Shaping a minibinder against the arsenate reductase ArsC

A site made mostly of loops, with nonpolar side chains lying among glutamates, poses an awkward chemical problem: a partner has to cover the greasy parts without stranding charges or backbone polar groups away from water. Such was the surface considered here on the arsenate reductase ArsC from Tissierella sp. Yu-01, and the partner was a helical minibinder of 63 residues. All the complexes were modeled, and every binding outcome is a prediction from those models rather than a measurement.

Target sequence: MKKKVAFICVHNSCRSQMAEGWAKKLGSEVLEVYSAGTENYHEVKPLAVQVMEESGVDMRGHYPKLLSDIPEEVDILITMGCNVVCPFIPNSHSEDWGLDDPSGGPIEGYRITRDLIKEKVEALIRRVENNEL

Starting binder sequence: QSKFLRDLRLMYENFRQNMRALRRGLRQGDVSPEEARRLARIITRTFIFMARRRIRREIEENQ

Here is the predicted structure of the unmutated complex.
């Protein structure tokens, strides 16, 4: 039975989109994957798309979403890095990944973030597969 | 019933934690007064939205 996971950041334009991309690519058999933000934004950051595509992750169809666009309750809630706003939706398990926002910086920051998110998603998938979540 | 109350309690505690972090950021100079007002509105609106949605679901489930 698939676990519902939601990845949340402020704009759903970078970190949470990278997490959605990795989780859909690597964990679609065990995860039902969602992402959202707490504020409106008009697009997924082009550099985020670019670095994900460098790693073979297709971001077509990805767009920024709000909490109203995803399930009211999930099994797993992941916040990408709570600074001041750390949103909550009802869940069975939550974590904050504490990631820096690479937006506005050089592409190398996006690549570092992409790779760190991959590692965290792989660990998350393993924990789900092992019934640890 | 107890899950409903737990969900609301956790939403409220999240709201309070976010407001404490905002006050800390303002006090430390990490957040401007204008940004603090904007973030406070977002934190409050998000809490109200989530609580209303959870209450509606509870009413529907107990019909």
């Amino acid at each position: 039975m698939k676990k519902k996971v939601a990845f949340i950041c402020v704009h759903n334009s970078c970190r949470s989109q990278m997490a959605e991309g990795w989780a859909k690519k690597l964990g679609s058999e065990v995860l039902e994957v969602y992402s959202a933000g707490t504020e409106n934004y008009h697009e997924v950051k082009p550099l985020a798309v670019q670095v994900m595509e460098e790693s073979g992750v297709d971001m077509r169809g990805h767009y920024p979403k709000l909490l109203s666009d995803i399930p009211e309750e999930v099994d797993i809630l992941i916040t990408m890095g709570c600074n001041v706003v750390c949103p909550f939706i009802p869940n069975s398990h939550s974590e904050d990944w504490g990631l820096d926002d690479p937006s506005g910086g050089p592409i190398e920051g996006y690549r570092i973030t992409r790779d760190l998110i991959k590692e965290k998603v792989e660990a998350l998938i393993r924990r789900v597969e092992n019934n640890e979540l | 019933q107890s899950k409903f109350l737990r969900d609301l309690r956790l939403m409220y505690e999240n709201f309070r934690q976010n407001m404490r972090a905002l006050r800390r950021g303002l006090r430390q100079g990490d957040v401007s007064p204008e940004e603090a007002r904007r973030l406070a509105r977002i934190i409050t609106r998000t809490f109200i939205f989530m609580a209303r949605r959870r209450i509606r679901r509870e009413i529907e489930e107990n019909q």

Each round made one swap in the baseline, the best design up to that point. The first baseline was the starting binder, which could not be placed on the target with confidence.

Round 1 tried N14->Y in the binder's first helix, and computed binding went down. Neither version had a reliable placement, so no contact could account for the aromatic ring's cost, and the swap was dropped.

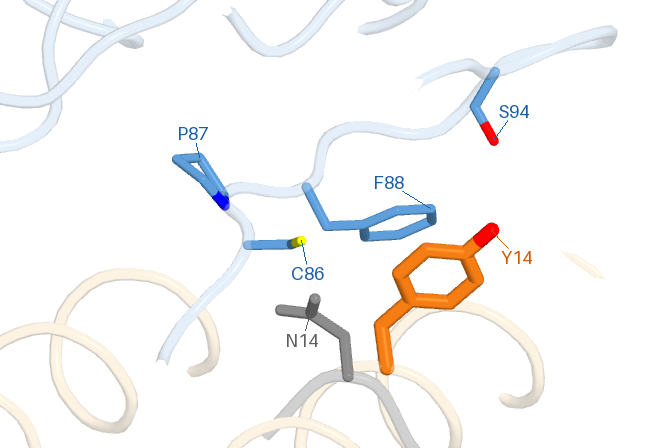
N14->Y is shown with the old side chain in gray, the new one in orange, and target C86, P87, F88 and S94 in blue. The close-ups each come from a single predicted structure, whose polar contacts are dashed; some don't hold up in repeat predictions, and the text doesn't count them.

In round 2, T44->I in the second helix left computed binding about the same. Trading a hydroxyl for more hydrocarbon did not settle the binder on the target, and T44 stayed.

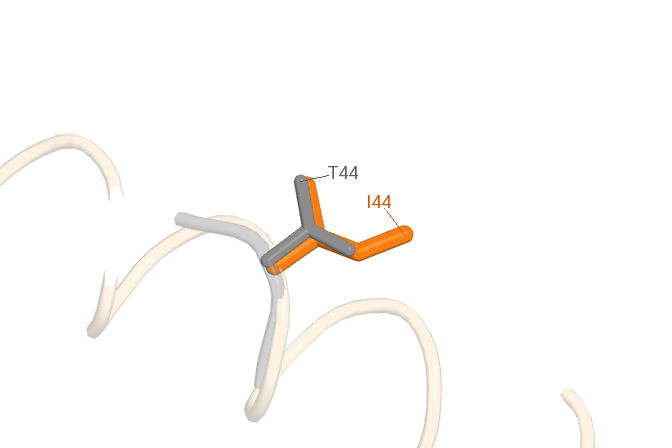
T44->I is shown with no target residue near enough to draw.

Round 3, M11->L in the first helix, was disfavored by the calculation. Leucine is branched and less flexible than methionine, but the complex remained too uncertain to say whether that mattered. M11 was kept.

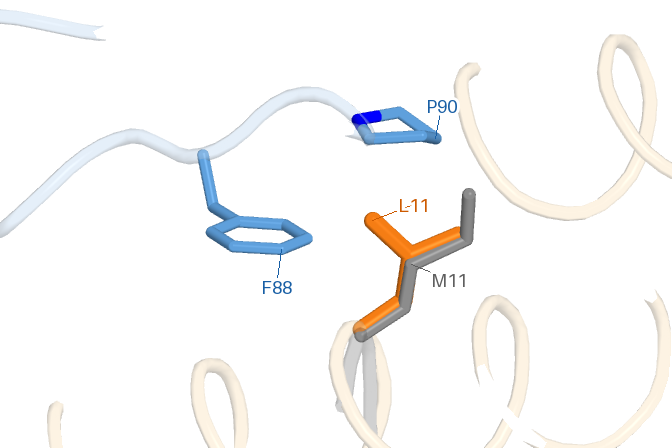
M11->L is shown with target F88 and P90.

With L22->V in round 4, computed binding hardly moved. Shortening this first-helix side chain left the docking unresolved, and the baseline stood.

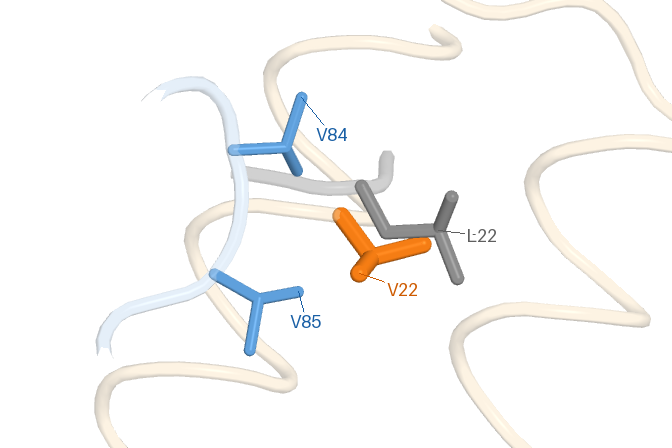
L22->V is shown with target V84 and V85.

Round 5 made R54->F in the second helix, and computed binding went down. A positive charge gave way to an aromatic ring, with no trustworthy interface to explain the loss. The arginine stayed.

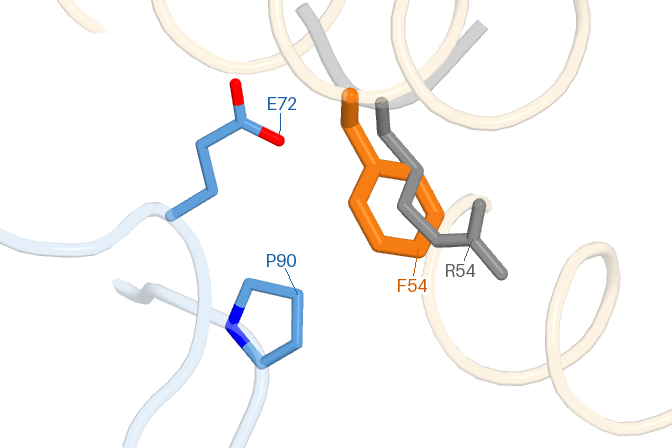
R54->F is shown with target E72 and P90.

Round 6 made M50->L in the second helix, and computed binding went up sharply. The binder now took a well-defined position, with its L50 against target L67 and I89. Leucine is compact, suits a helix and has less freedom to lose on burial than methionine, so it plausibly fitted this nonpolar patch better, although the methionine had no dependable contacts for comparison. This design became the baseline.

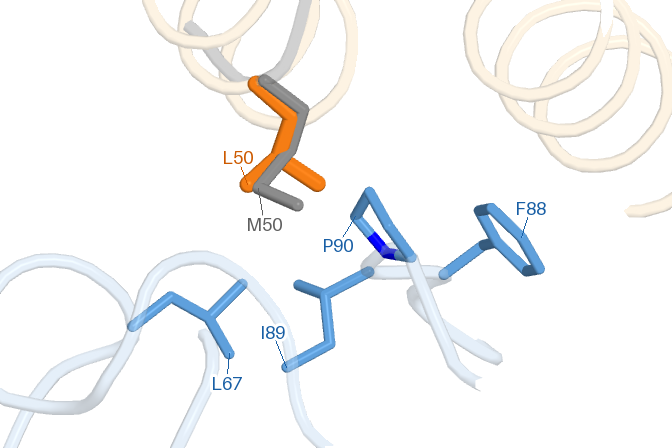
M50->L is shown with target L67, F88, I89 and P90.

In round 7, D7->E in the first helix was disfavored by the calculation. Both acids rested against target P90 and lay near the like charge of target E73. Those unchanged contacts did not explain the decline, and D7 was retained.

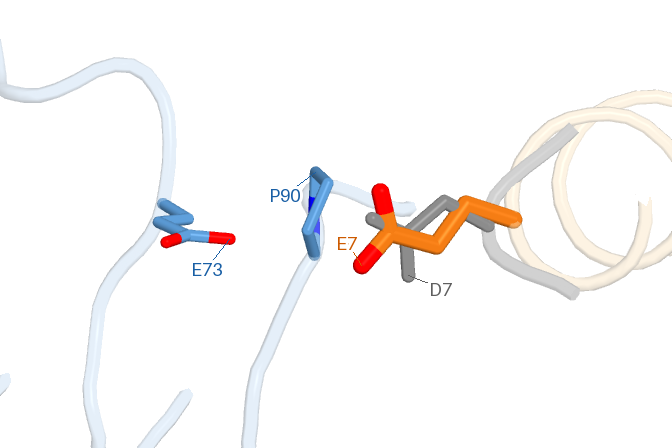
D7->E is shown with target E73 and P90.

Round 8 tested I43->L in the second helix, and computed binding held roughly level. The isoleucine had only grazed target V84 and V85, whereas leucine settled against V85. Elsewhere, binder N18 lost its packing with target C86, and binder R57 lost its salt bridge to target E72. Gains and losses may have canceled, and the swap was not adopted.

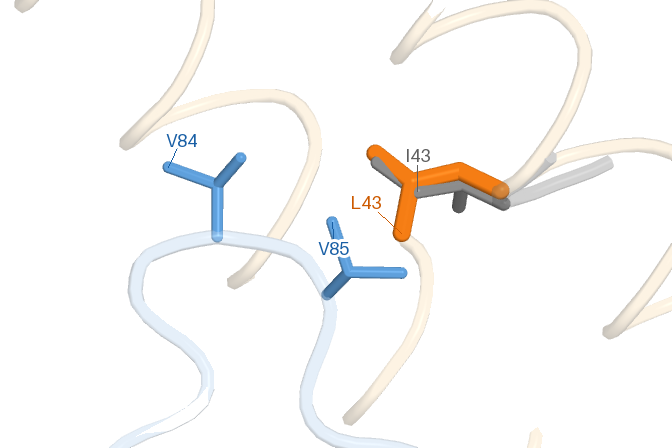
I43->L is shown with target V84 and V85.

In round 9, E60->R near the end of the second helix sent computed binding up. The glutamate had made no lasting contact with the target, while the arginine formed a salt bridge to target E72, which binder R57 gave up. In the resulting model, R57 paired with target E73. The likely benefit was that two neighboring target acids each had a positive partner, with one less negative charge on the binder. R60 joined L50 in the baseline.

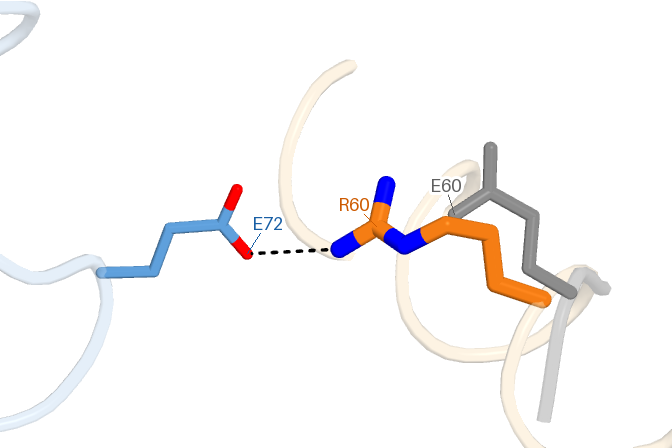
E60->R is shown with target E72.

Round 10 tried R53->K in the second helix, and computed binding went down steeply. The arginine had lain against target E72 and hydrogen-bonded to the backbone of target L67. Lysine kept the E72 contact and the positive charge but lost the hydrogen bond. This suggested that the reach and geometry of the guanidinium group mattered beyond its charge, and R53 stayed.

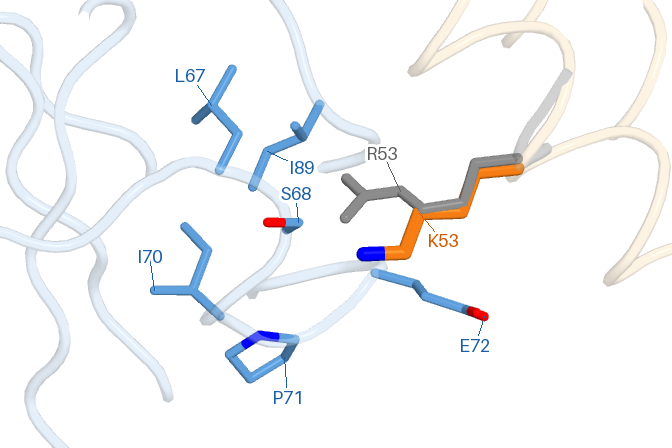
R53->K is shown with target L67, S68, I70, P71, E72 and I89.

Round 11, D7->I, was strongly disfavored by the calculation. The aspartate had touched target P90 close to target E73, and a nonpolar replacement might have relieved the repulsion while keeping the packing. Instead the binder lost its defined placement, and the swap was discarded. Together with the glutamate result, this hinted that the position suited a short polar side chain, for reasons the contacts did not reveal.

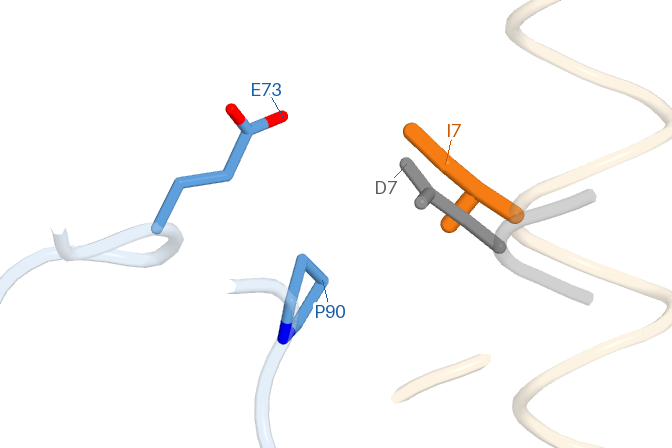
D7->I is shown with target E73 and P90.

With R53->N in round 12, computed binding went far down. Where arginine had engaged target E72 and the L67 backbone, asparagine gave no reliable complex. It can donate hydrogen bonds, but it is neutral and much shorter. Like lysine, it probably could not reproduce arginine's bond to that backbone, and the baseline was unchanged.

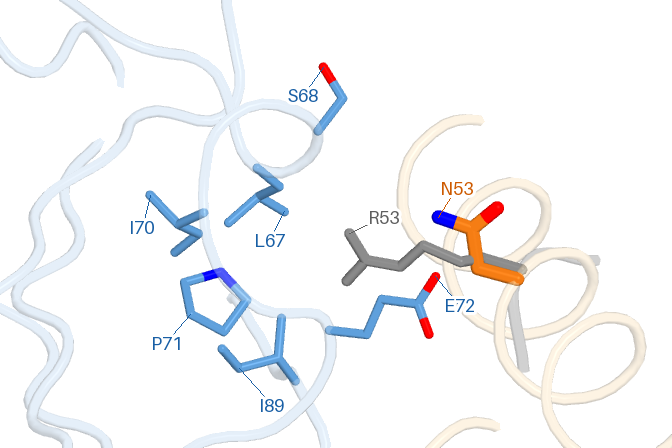
R53->N is shown with target L67, S68, I70, P71, E72 and I89.

Round 13 made R57->K in the second helix, which the calculation disfavored. The arginine had both leaned on target E73 and formed a salt bridge with it. Lysine preserved the bridge but shifted its packing to target E72, and binder D7 no longer sat near E73. Any relief from separating those acids was apparently outweighed, perhaps by a poorer fit against E73. R57 was kept.

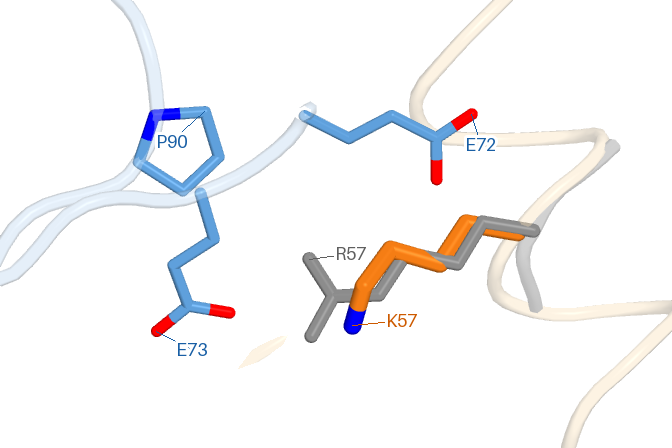
R57->K is shown with target E72, E73 and P90.

In round 14, T46->F in the second helix drove computed binding sharply down. The threonine had made only glancing contact with target L67 and P87, and with phenylalanine the binder could no longer be placed confidently. Light contact need not mean spare room, and the ring may have been too bulky for the gap. T46 remained.

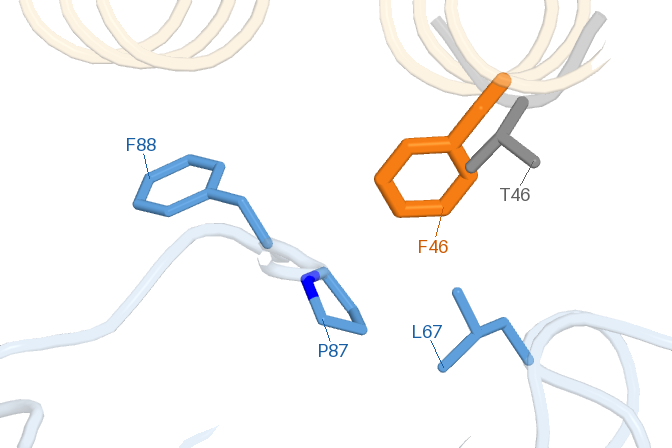
T46->F is shown with target L67, P87 and F88.

Round 15 tested L50->S, and the calculation disfavored it heavily. The leucine had nestled against target L67 and I89, whereas serine left the docking uncertain. A small polar group would cover that patch poorly. Since methionine had also fared much worse, the position seemed to need leucine's shape as well as its nonpolar character, and L50 was retained.

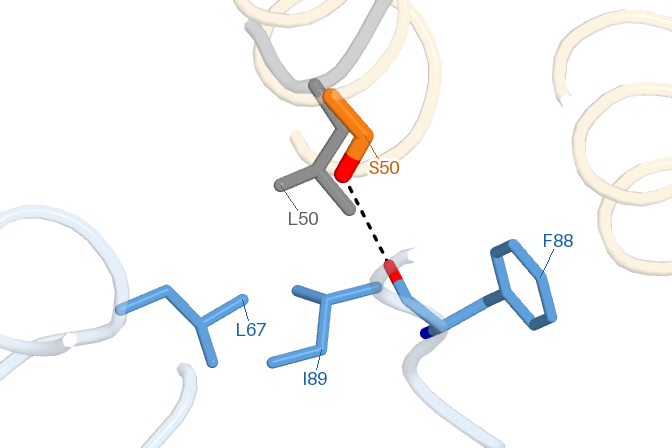
L50->S is shown with target L67, F88 and I89.

After R57->E in round 16, computed binding went down by a wide margin. The arginine's packing and salt bridge with target E73 gave way to an unresolved complex. An acid facing target E72 and E73 would presumably be repelled, which fits the milder loss with the still positive lysine. The swap was rejected.

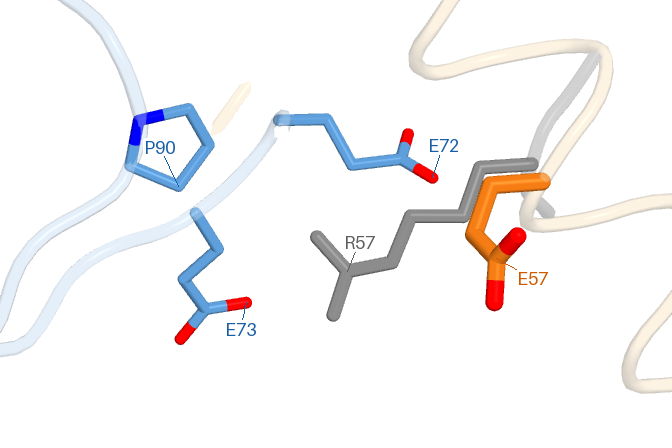
R57->E is shown with target E72, E73 and P90.

Round 17, I43->V, made little difference to computed binding. In this baseline the isoleucine rested on target V85, while the smaller valine only brushed target V84 and V85, and binder N18 lost its own packing with V85. The position appeared tolerant of all three branched nonpolar side chains, and I43 stayed.

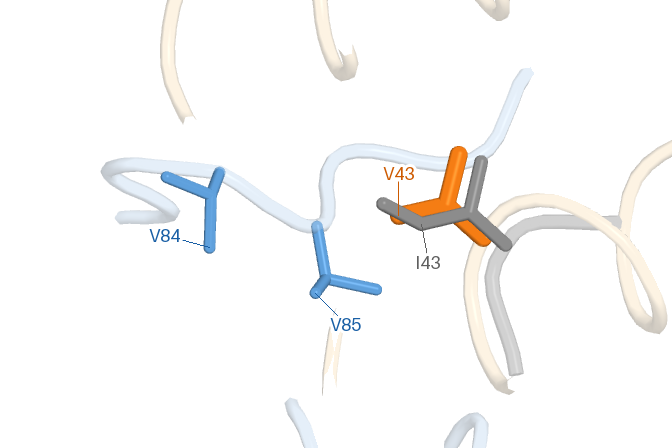
I43->V is shown with target V84 and V85.

Round 18 repeated D7->E, now with R60 in the binder, and computed binding went down. As before, either acid touched target P90 and sat near target E73, leaving the cause unclear. The preference for aspartate thus held in both backgrounds, and D7 was kept.

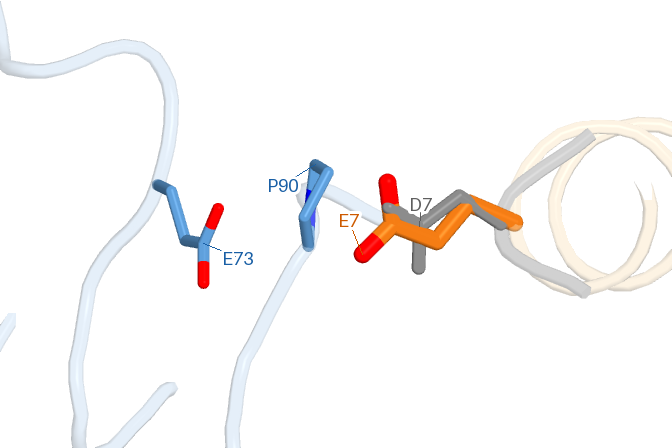
D7->E is shown with target E73 and P90.

Round 19 tried N14->Q in the first helix, and computed binding went up. The asparagine had hydrogen-bonded to the backbone of target C86 and lain against target P87 and F88. Glutamine gave up that bond and the P87 contact, packing against C86 and F88. Its extra methylene may have let the amide lie more comfortably along the loop, though the contacts alone did not explain the gain. The earlier tyrosine was bulkier, but had been tested before the binder had a defined placement. Q14 was carried forward.

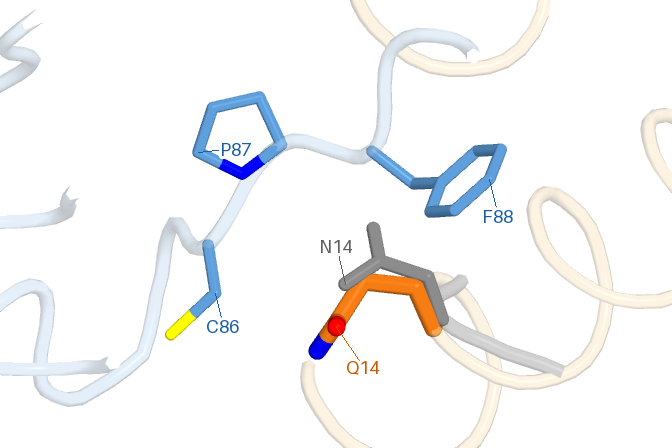
N14->Q is shown with target C86, P87 and F88.

The best design overall was M50->L + E60->R + N14->Q. The calculation favored it greatly over the start, and its predicted interface was confident.

Final binder sequence: QSKFLRDLRLMYEQFRQNMRALRRGLRQGDVSPEEARRLARIITRTFIFLARRRIRREIRENQ

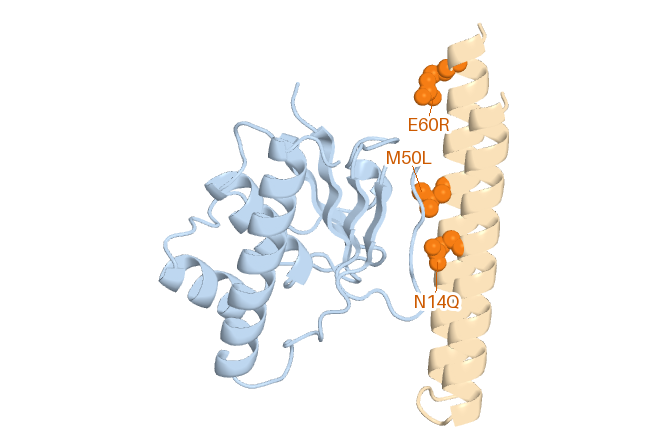
The whole final complex is shown with the target in pale blue, the binder in pale orange, and the side chains that differ from the start as orange spheres.

The predictions favored a binder that covered the target's nonpolar residues with well-fitted side chains. Leucine at binder position 50, against target L67 and I89, brought the largest gain, and beside it binder F49 met target L67 and S68. Along the first helix, binder L10, M11 and Q14 gathered around target F88, while binder N18 lay along target V84 to C86 and hydrogen-bonded to the C86 backbone. Binder A21 and L39 covered target V84, and position 43 accepted isoleucine, leucine or valine near target V85.

Opposite the target's acids, the predictions favored arginine: binder R53 reaching the backbone of target L67 while resting on E72, R57 pairing with target E73, and R60 with target E72. Binder K3 and R38 added modeled salt bridges to target E73 and E39, respectively, though neither was varied. The calculation argued against lysine at binder positions 53 or 57, asparagine at 53, an acid at 57 or 60, serine or methionine at 50, and a bulky ring at 46. It also preferred aspartate at 7 to glutamate or isoleucine, despite the like charge nearby.